Client: My target is a DUF488 domain-containing protein from a candidate division WOR-3 bacterium: MLKLIYTLGTGTRGIDNFLKIIKNFHIETVVDVRRFPTSKIEDFKKERLLLRCLKEGIEYIHLGDELGGYRKGGYEKWTKSDAFKSGIDKVAKIANNKIVCIICAETLPWKCHRRFIGKKLLTMGYRVIHIIDEKHTWVPKNESSKQMAFK

The starting nanobody, numbered sequentially rather than by an antibody scheme, is: QVQLVESGGGVVQPGRSLRLSCAASGSTSFAIGIGWYRQAPGKQRELVASINVVNGRTNYADSVKGRFTISRDNSKNTMYLQMNSLKPEDTAVYYCYARVLPAITPGFFELYDYWGQGTQVTVSS

Backbone model:
């Protein structure tokens, strides 16, 4: 069984482009790690995004309390908290059975707290792939020896 | 480079069965999506069946549920579609399909789709 996690930023893209990307990568569950799941784009507000995902057969889960950004002392310190560890365990449990994508607002993964989430999952043996757009991805520098190709 | 070759198509009467095979060859097995699509004349290509690469669960179009079974044999790098209780509406060119992301090292990677040449399935009396 492959240990795989995707990430994706909502950025300024529309909901139709977002869902096309989700389907292109065969994502089954969207895990929203925005601390405050709101947006200037109506379809990316939590309640609307949940409904739009459901319409396409995609599960939506909000883990902003556990994994959201905007943390006193910085997000790296937050990664040591019990709440963060609990959120990571929840993501890992889902990812063992379904193709999961972690989402936040920032388009670029290296500018987003999701990079720390990805870094933690890498140490747990997950392959982490940051989706940029419909066809392009970025794989972060591997600071763990456990990342593996699909076989 | 991935090459996909379908076989097993043909002409059959309604109610009969066919088994399609898709042999994969090439430099990588980094598929993130594998499955079968079909295209009837004048219609868009549609997904028939797929395999979730994470957990091995299968997915089917509503029109084929209960009649078709997708499977794979990783030791032979081959995917199969068992098509039972065939109907005239199943008449189409069937394509095996792999969506590949060769992202095994740090860096930027492009998602790439590989399609077989197609195999004709015709269901007629």
């Amino acid at each position: 069984m492959l240990k795989l996690i995707y990430t994706l930023g909502t950025g300024t893209r529309g909901i139709d482009n977002f869902l096309k990307i989700i389907k292109n990568f065969h994502i089954e569950t969207v895990v929203d790690v925005r601390r405050f799941p709101t947006s200037k784009i109506e379809d990316f507000k939590k309640e609307r995004l949940l409904l739009r995902c459901l319409k396409e057969g995609i599960e939506y889960i909000h883990l902003g309390d556990e994994l959201g950004g905007y943390r006193k002392g910085g997000y790296e310190k937050w990664t040591k908290s019990d709440a963060f560890k609990s959120g990571i365990d929840k993501v890992a449990k889902i990812a063992n059975n379904k193709i999961v994508c972690i989402i936040c607002a920032e388009t670029l993964p290296w500018k987003c707290h999701r990079r720390f989430i990805g870094k933690k999952l890498l140490t747990m043996g997950y392959r982490v792939i940051h989706i940029i757009d419909e066809k392009h991805t970025w794989v972060p520098k591997n600071e763990s020896s456990k990342q593996m190709a699909f076989k | 480079q991935v090459q996909l070759v379908e076989s097993g198509g043909g002409v059959v009467q309604p109610g009969r069965s066919l088994r399609l095979s898709c042999a994969a060859s090439g430099s990588t097995s980094f598929a993130i999506g594998i499955g079968w699509y079909r295209q009837a004349p004048g219609k868009q290509r549609e997904l028939v069946a797929s395999i979730n690469v994470v957990n091995g669960r299968t997915n089917y179009a509503d029109s084929v549920k209960g009649r078709f079974t997708i499977s794979r044999d990783n030791s032979k790098n081959t995917m199969y579609l068992q098509m039972n209780s065939l109907k005239p509406e199943d008449t189409a060119v069937y394509y095996c399909y792999a969506r590949v992301l060769p992202a095994i090292t740090p860096g930027f990677f492009e998602l790439y789709d590989y399609w077989g040449q197609g195999t004709q399935v015709t269901v007629s009396s």

How does it sit?

Consultant: The structures and outcomes here all come from computation, not measurement. The nanobody's CDR3 runs alongside the target's 135–139 stretch, pairing backbone to backbone. CDR2 makes polar contacts with target Glu28 and Asn97 and rests on Ile99, while CDR1 lies against target Phe25, Ala149 and Phe150.

Client: What about mutating Ala31 to Ile in CDR1? The alanine only grazes target Phe150.

Consultant: That variant ranks lower, so the start remains the working design. Ile31 packs against target Ala149 and Phe150, and binder Phe30 gains contacts, but binder Phe109 loses a hydrogen bond to target Thr137. That loss may outweigh the extra packing.

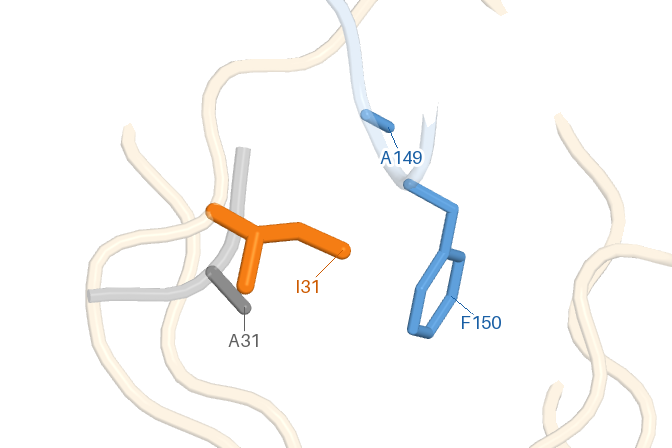
Ala31 to Ile beside target Ala149 and Phe150, with the old side chain gray, the new one orange and target residues blue. Each close-up shows one of several predicted models, with close polar atoms joined by dashes; the text counts only contacts that most of the models share.

Client: And Val54 to Pro in CDR2, where valine rests on target Ile99?

Consultant: The modelled interface improves, and Pro54 enters the working design. The pose shifts: Pro54 packs against target Leu4 and Ile99 and forms a backbone hydrogen bond with Leu2, while binder Phe30 settles onto target Leu2 and Leu4. Some hydrogen bonds go, but the rigid ring probably suits this hydrophobic patch.

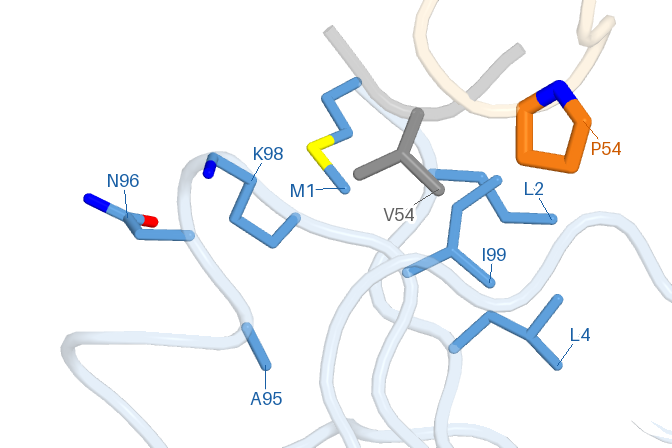
Val54 to Pro near target Leu2, Leu4 and Ile99.

Client: Phe30 now lies on target Leu2 and Leu4. How does Phe30 to Ile fare?

Consultant: It is predicted to weaken binding sharply, leaving no reliable pose, so Phe30 stays. A smaller, branched side chain may be a poor substitute for a broad aromatic face.

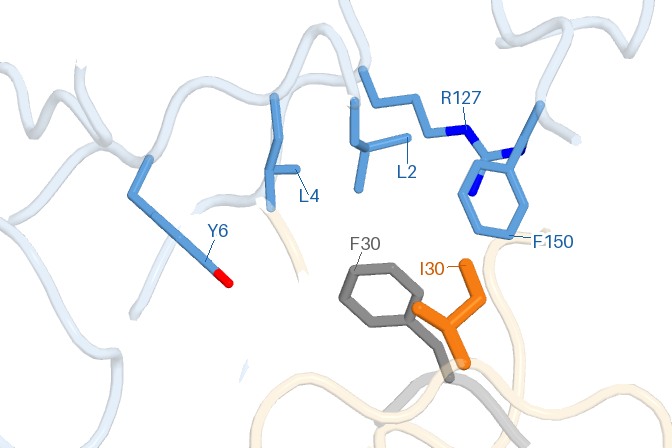
Phe30 to Ile with target Leu2, Leu4 and Phe150.

Client: In CDR3, Pro106 sits against target Pro140 and Lys141. What does Pro106 to Val do?

Consultant: It is inferior by the score and is dropped. Val106 touches only target Lys141, and despite gains elsewhere, binder Phe30 leaves its leucine patch. Proline likely helps shape this loop.

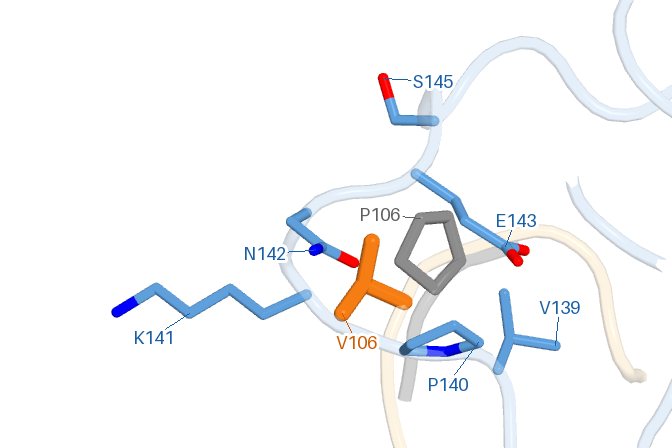
Pro106 to Val near target Pro140 and Lys141.

Client: Leu111 packs against target Phe25 and Lys135 and bonds to the Lys135 backbone. What about Leu111 to Pro?

Consultant: The modelled interface deteriorates badly, with no dependable placement, so we keep leucine. Proline has no amide hydrogen and restricts the backbone, which could disrupt the pairing as well as the packing.

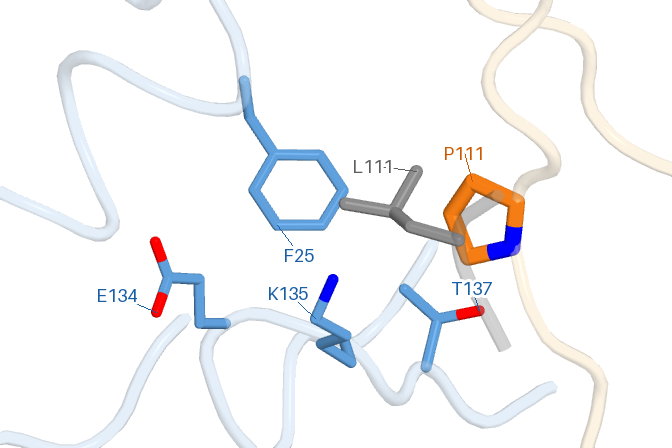
Leu111 to Pro beside target Phe25 and Lys135.

Client: Suppose we combine Phe30 to Trp with Gly33 to Ala. Phe30 covers the target's two leucines, and Gly33 just brushes target His26.

Consultant: The variant ranks about level, and the working design stands. In a shifted pose, Trp30 meets target Arg127 and Ala33 packs against target His26. Gains and losses may cancel, but the two effects cannot be separated.

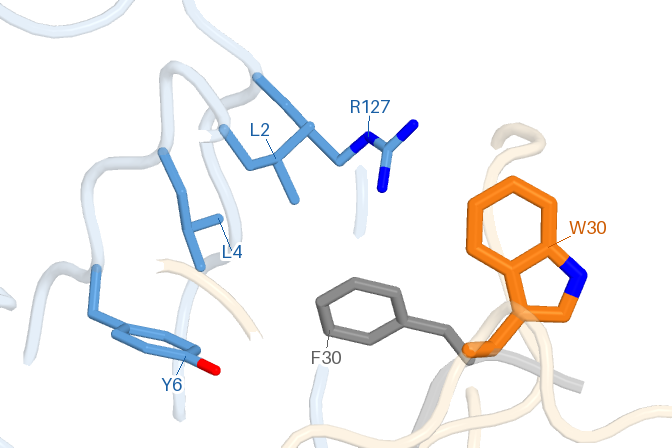
Phe30 to Trp with target Leu2, Leu4, Tyr6 and Arg127.

Client: How about Phe108 to Leu, where the ring rests on target Trp138?

Consultant: That is predicted to destabilize the complex, so Phe108 remains. Leu108 contacts target His136 instead, and binder Phe109 loses a hydrogen bond to target Thr137. Aromatic packing on the tryptophan probably steadies the neighboring backbone.

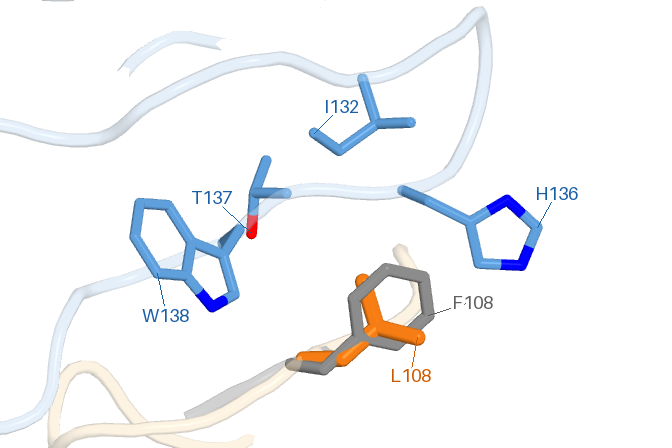
Phe108 to Leu near target His136, Thr137 and Trp138.

Client: Leu101 lies against target Thr137. What happens with Leu101 to Pro?

Consultant: It ranks far lower and is set aside. No trustworthy pose emerges, perhaps because proline distorts CDR3 while removing leucine's reach.

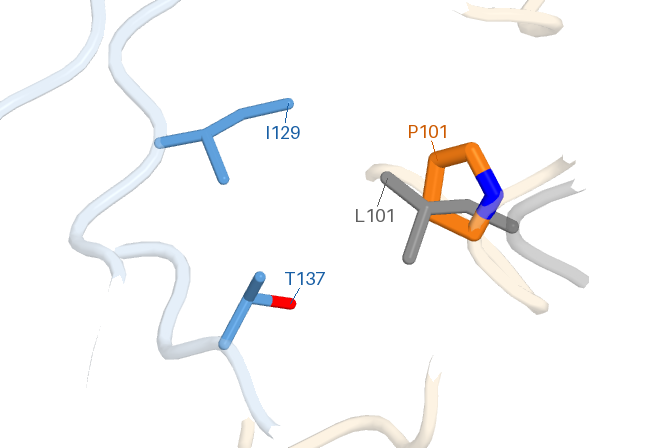
Leu101 to Pro with target Ile129 and Thr137.

Client: Phe109 hydrogen-bonds through its backbone to target Thr137. And Phe109 to Trp?

Consultant: This mutation is predicted to strengthen binding, and we carry it forward. Trp109 keeps the same bonds, and binder Arg99 gains packing against target Asn24. The new ring's own contacts do not explain the benefit.

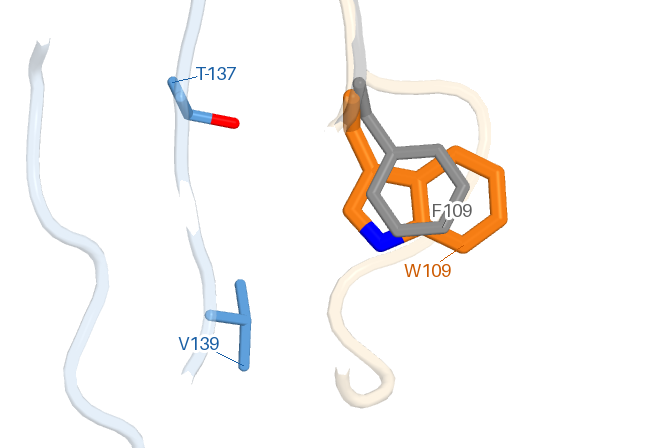
Phe109 to Trp beside target Thr137 and Val139.

Client: What of Arg99 to Lys in CDR3? The arginine packs against target Asn24 and hydrogen-bonds to it.

Consultant: The score is essentially unchanged, so Arg99 stays. Lys99 makes both interactions, suggesting that either long, basic side chain serves.

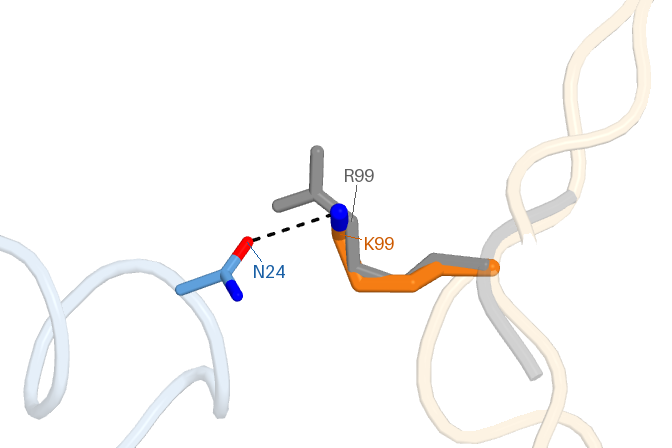
Arg99 to Lys next to target Asn24.

Client: Consider Arg57 to Lys with Gly107 to Asp. Arg57 forms a salt bridge with target Glu28 and bonds to the Asn97 backbone, close to positively charged Lys98. Gly107 pairs with the backbone of target Val139.

Consultant: Together they are predicted to destabilize the complex severely, and neither is kept. The pose becomes uncertain. Lysine may not bridge both of arginine's partners, or aspartate may not fit where glycine does; either mutation could be responsible.

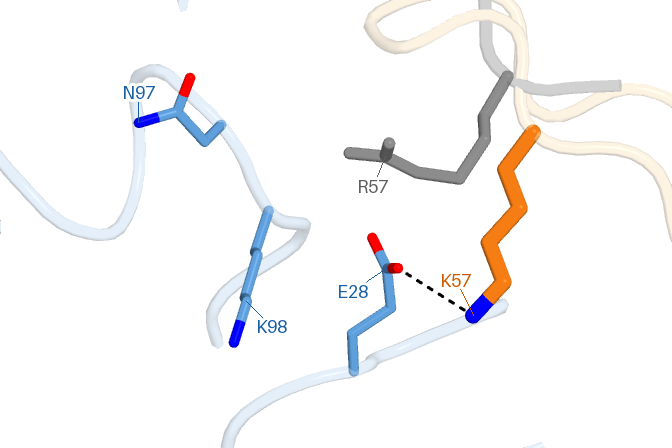
Arg57 to Lys among target Glu28, Asn97 and Lys98.

Client: Asn55 in CDR2 touches target Met1 and Ile99 and hydrogen-bonds to Glu28. How is Asn55 to Ser?

Consultant: The modelled interface is about as good, and the working design keeps Asn55. Ser55 retains only the contact with target Ile99, so the asparagine's other interactions seem dispensable.

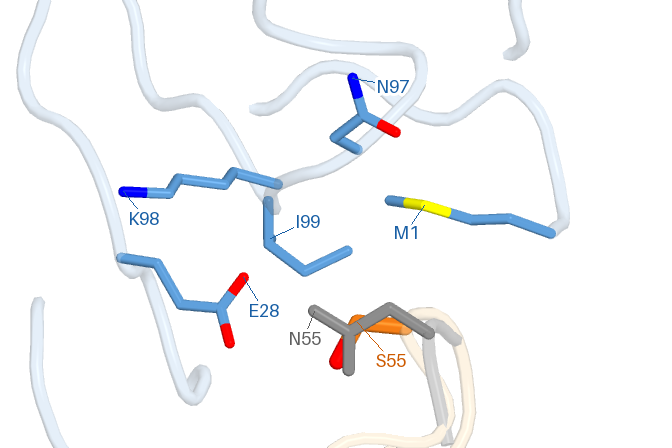
Asn55 to Ser near target Met1, Glu28 and Ile99.

Client: Take Asn52 to Glu plus Pro106 to Ala. Asn52 bonds to target His26 and packs against it and Ile99; Pro106 contacts target Pro140 and Lys141.

Consultant: By the score this pair is far inferior, with no convincing pose, and is discarded. Glu52 could repel target Glu28, and Ala106 could loosen CDR3, as valine may have done. Neither is isolated here.

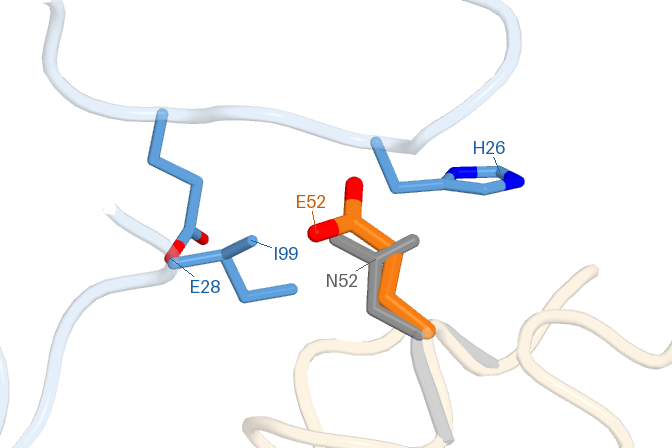
Asn52 to Glu, overlaid on the earlier design's pose, with target His26, Glu28 and Ile99.

Client: And Gly33 to Leu plus Asn52 to Lys? Gly33 hardly reaches target His26, while Asn52 contacts both that histidine and target Ile99.

Consultant: The variant ranks higher and becomes the working design. Leu33 packs against target His26. Lys52 lies along target His26, Glu28 and Ile99 and forms a salt bridge with Glu28, though binder Arg99 loses some contact with target Asn24. Fuller packing and complementary charge are both plausible causes, so the credit belongs to the pair.

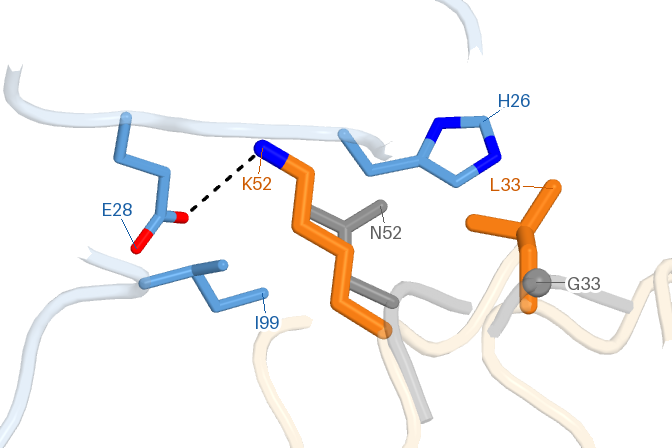
Asn52 to Lys and Gly33 to Leu with target His26, Glu28 and Ile99.

Client: With Leu33 against target His26, what does Leu33 to Pro do?

Consultant: Predicted binding weakens drastically and no credible pose remains, so Leu33 stays. Since glycine, alanine and leucine are all accommodated, the likely problem is proline's effect on the backbone.

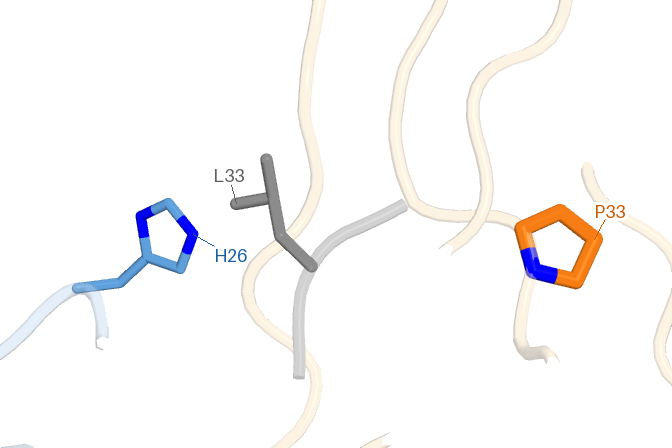
Leu33 to Pro, overlaid on the earlier design's pose, beside target His26.

Client: Which design comes out best overall?

Consultant: The one carrying Leu33, Lys52, Pro54 and Trp109. It ranks far above the start, with a confidently predicted interface: QVQLVESGGGVVQPGRSLRLSCAASGSTSFAILIGWYRQAPGKQRELVASIKVPNGRTNYADSVKGRFTISRDNSKNTMYLQMNSLKPEDTAVYYCYARVLPAITPGFWELYDYWGQGTQVTVSS

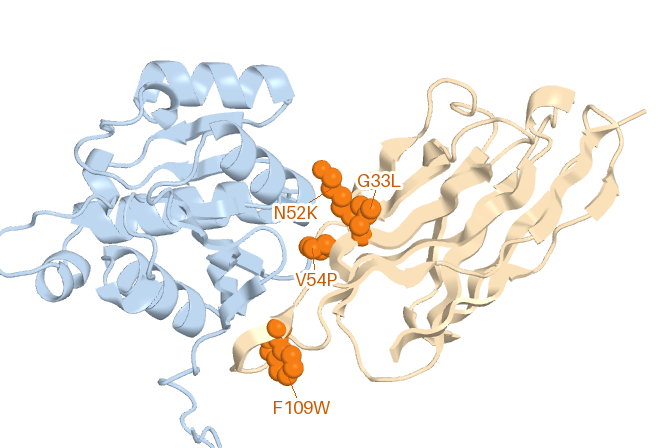
The final complex, with the target pale blue, the binder pale orange and side chains that differ from the start as orange spheres.

Client: So what does this target want from a binder?

Consultant: The predictions favor a CDR3 whose residues 107, 109 and 111 pair with the backbone of target Val139, Thr137 and Lys135. Around that pairing they favor proline at 106, an aromatic ring at 108 against target Trp138, tryptophan at 109 and leucine at 111 against target Phe25.

In CDR2, they favor proline at 54 on target Leu4 and Ile99, and positive side chains at 52 and 57 facing target Glu28. The support for Lys52 is shared with Leu33, which covers target His26. Position 30 appears to prefer an aromatic, although Phe30 has no clear contact in the final model. Position 55 accepts Asn or Ser, and 99 accepts Arg or Lys.

They disfavor proline at 33, 101 or 111, isoleucine at 30 or 31, valine at 106 and leucine at 108. Acidic residues at 52 and 107 are suspect too, though each appears only alongside another mutation.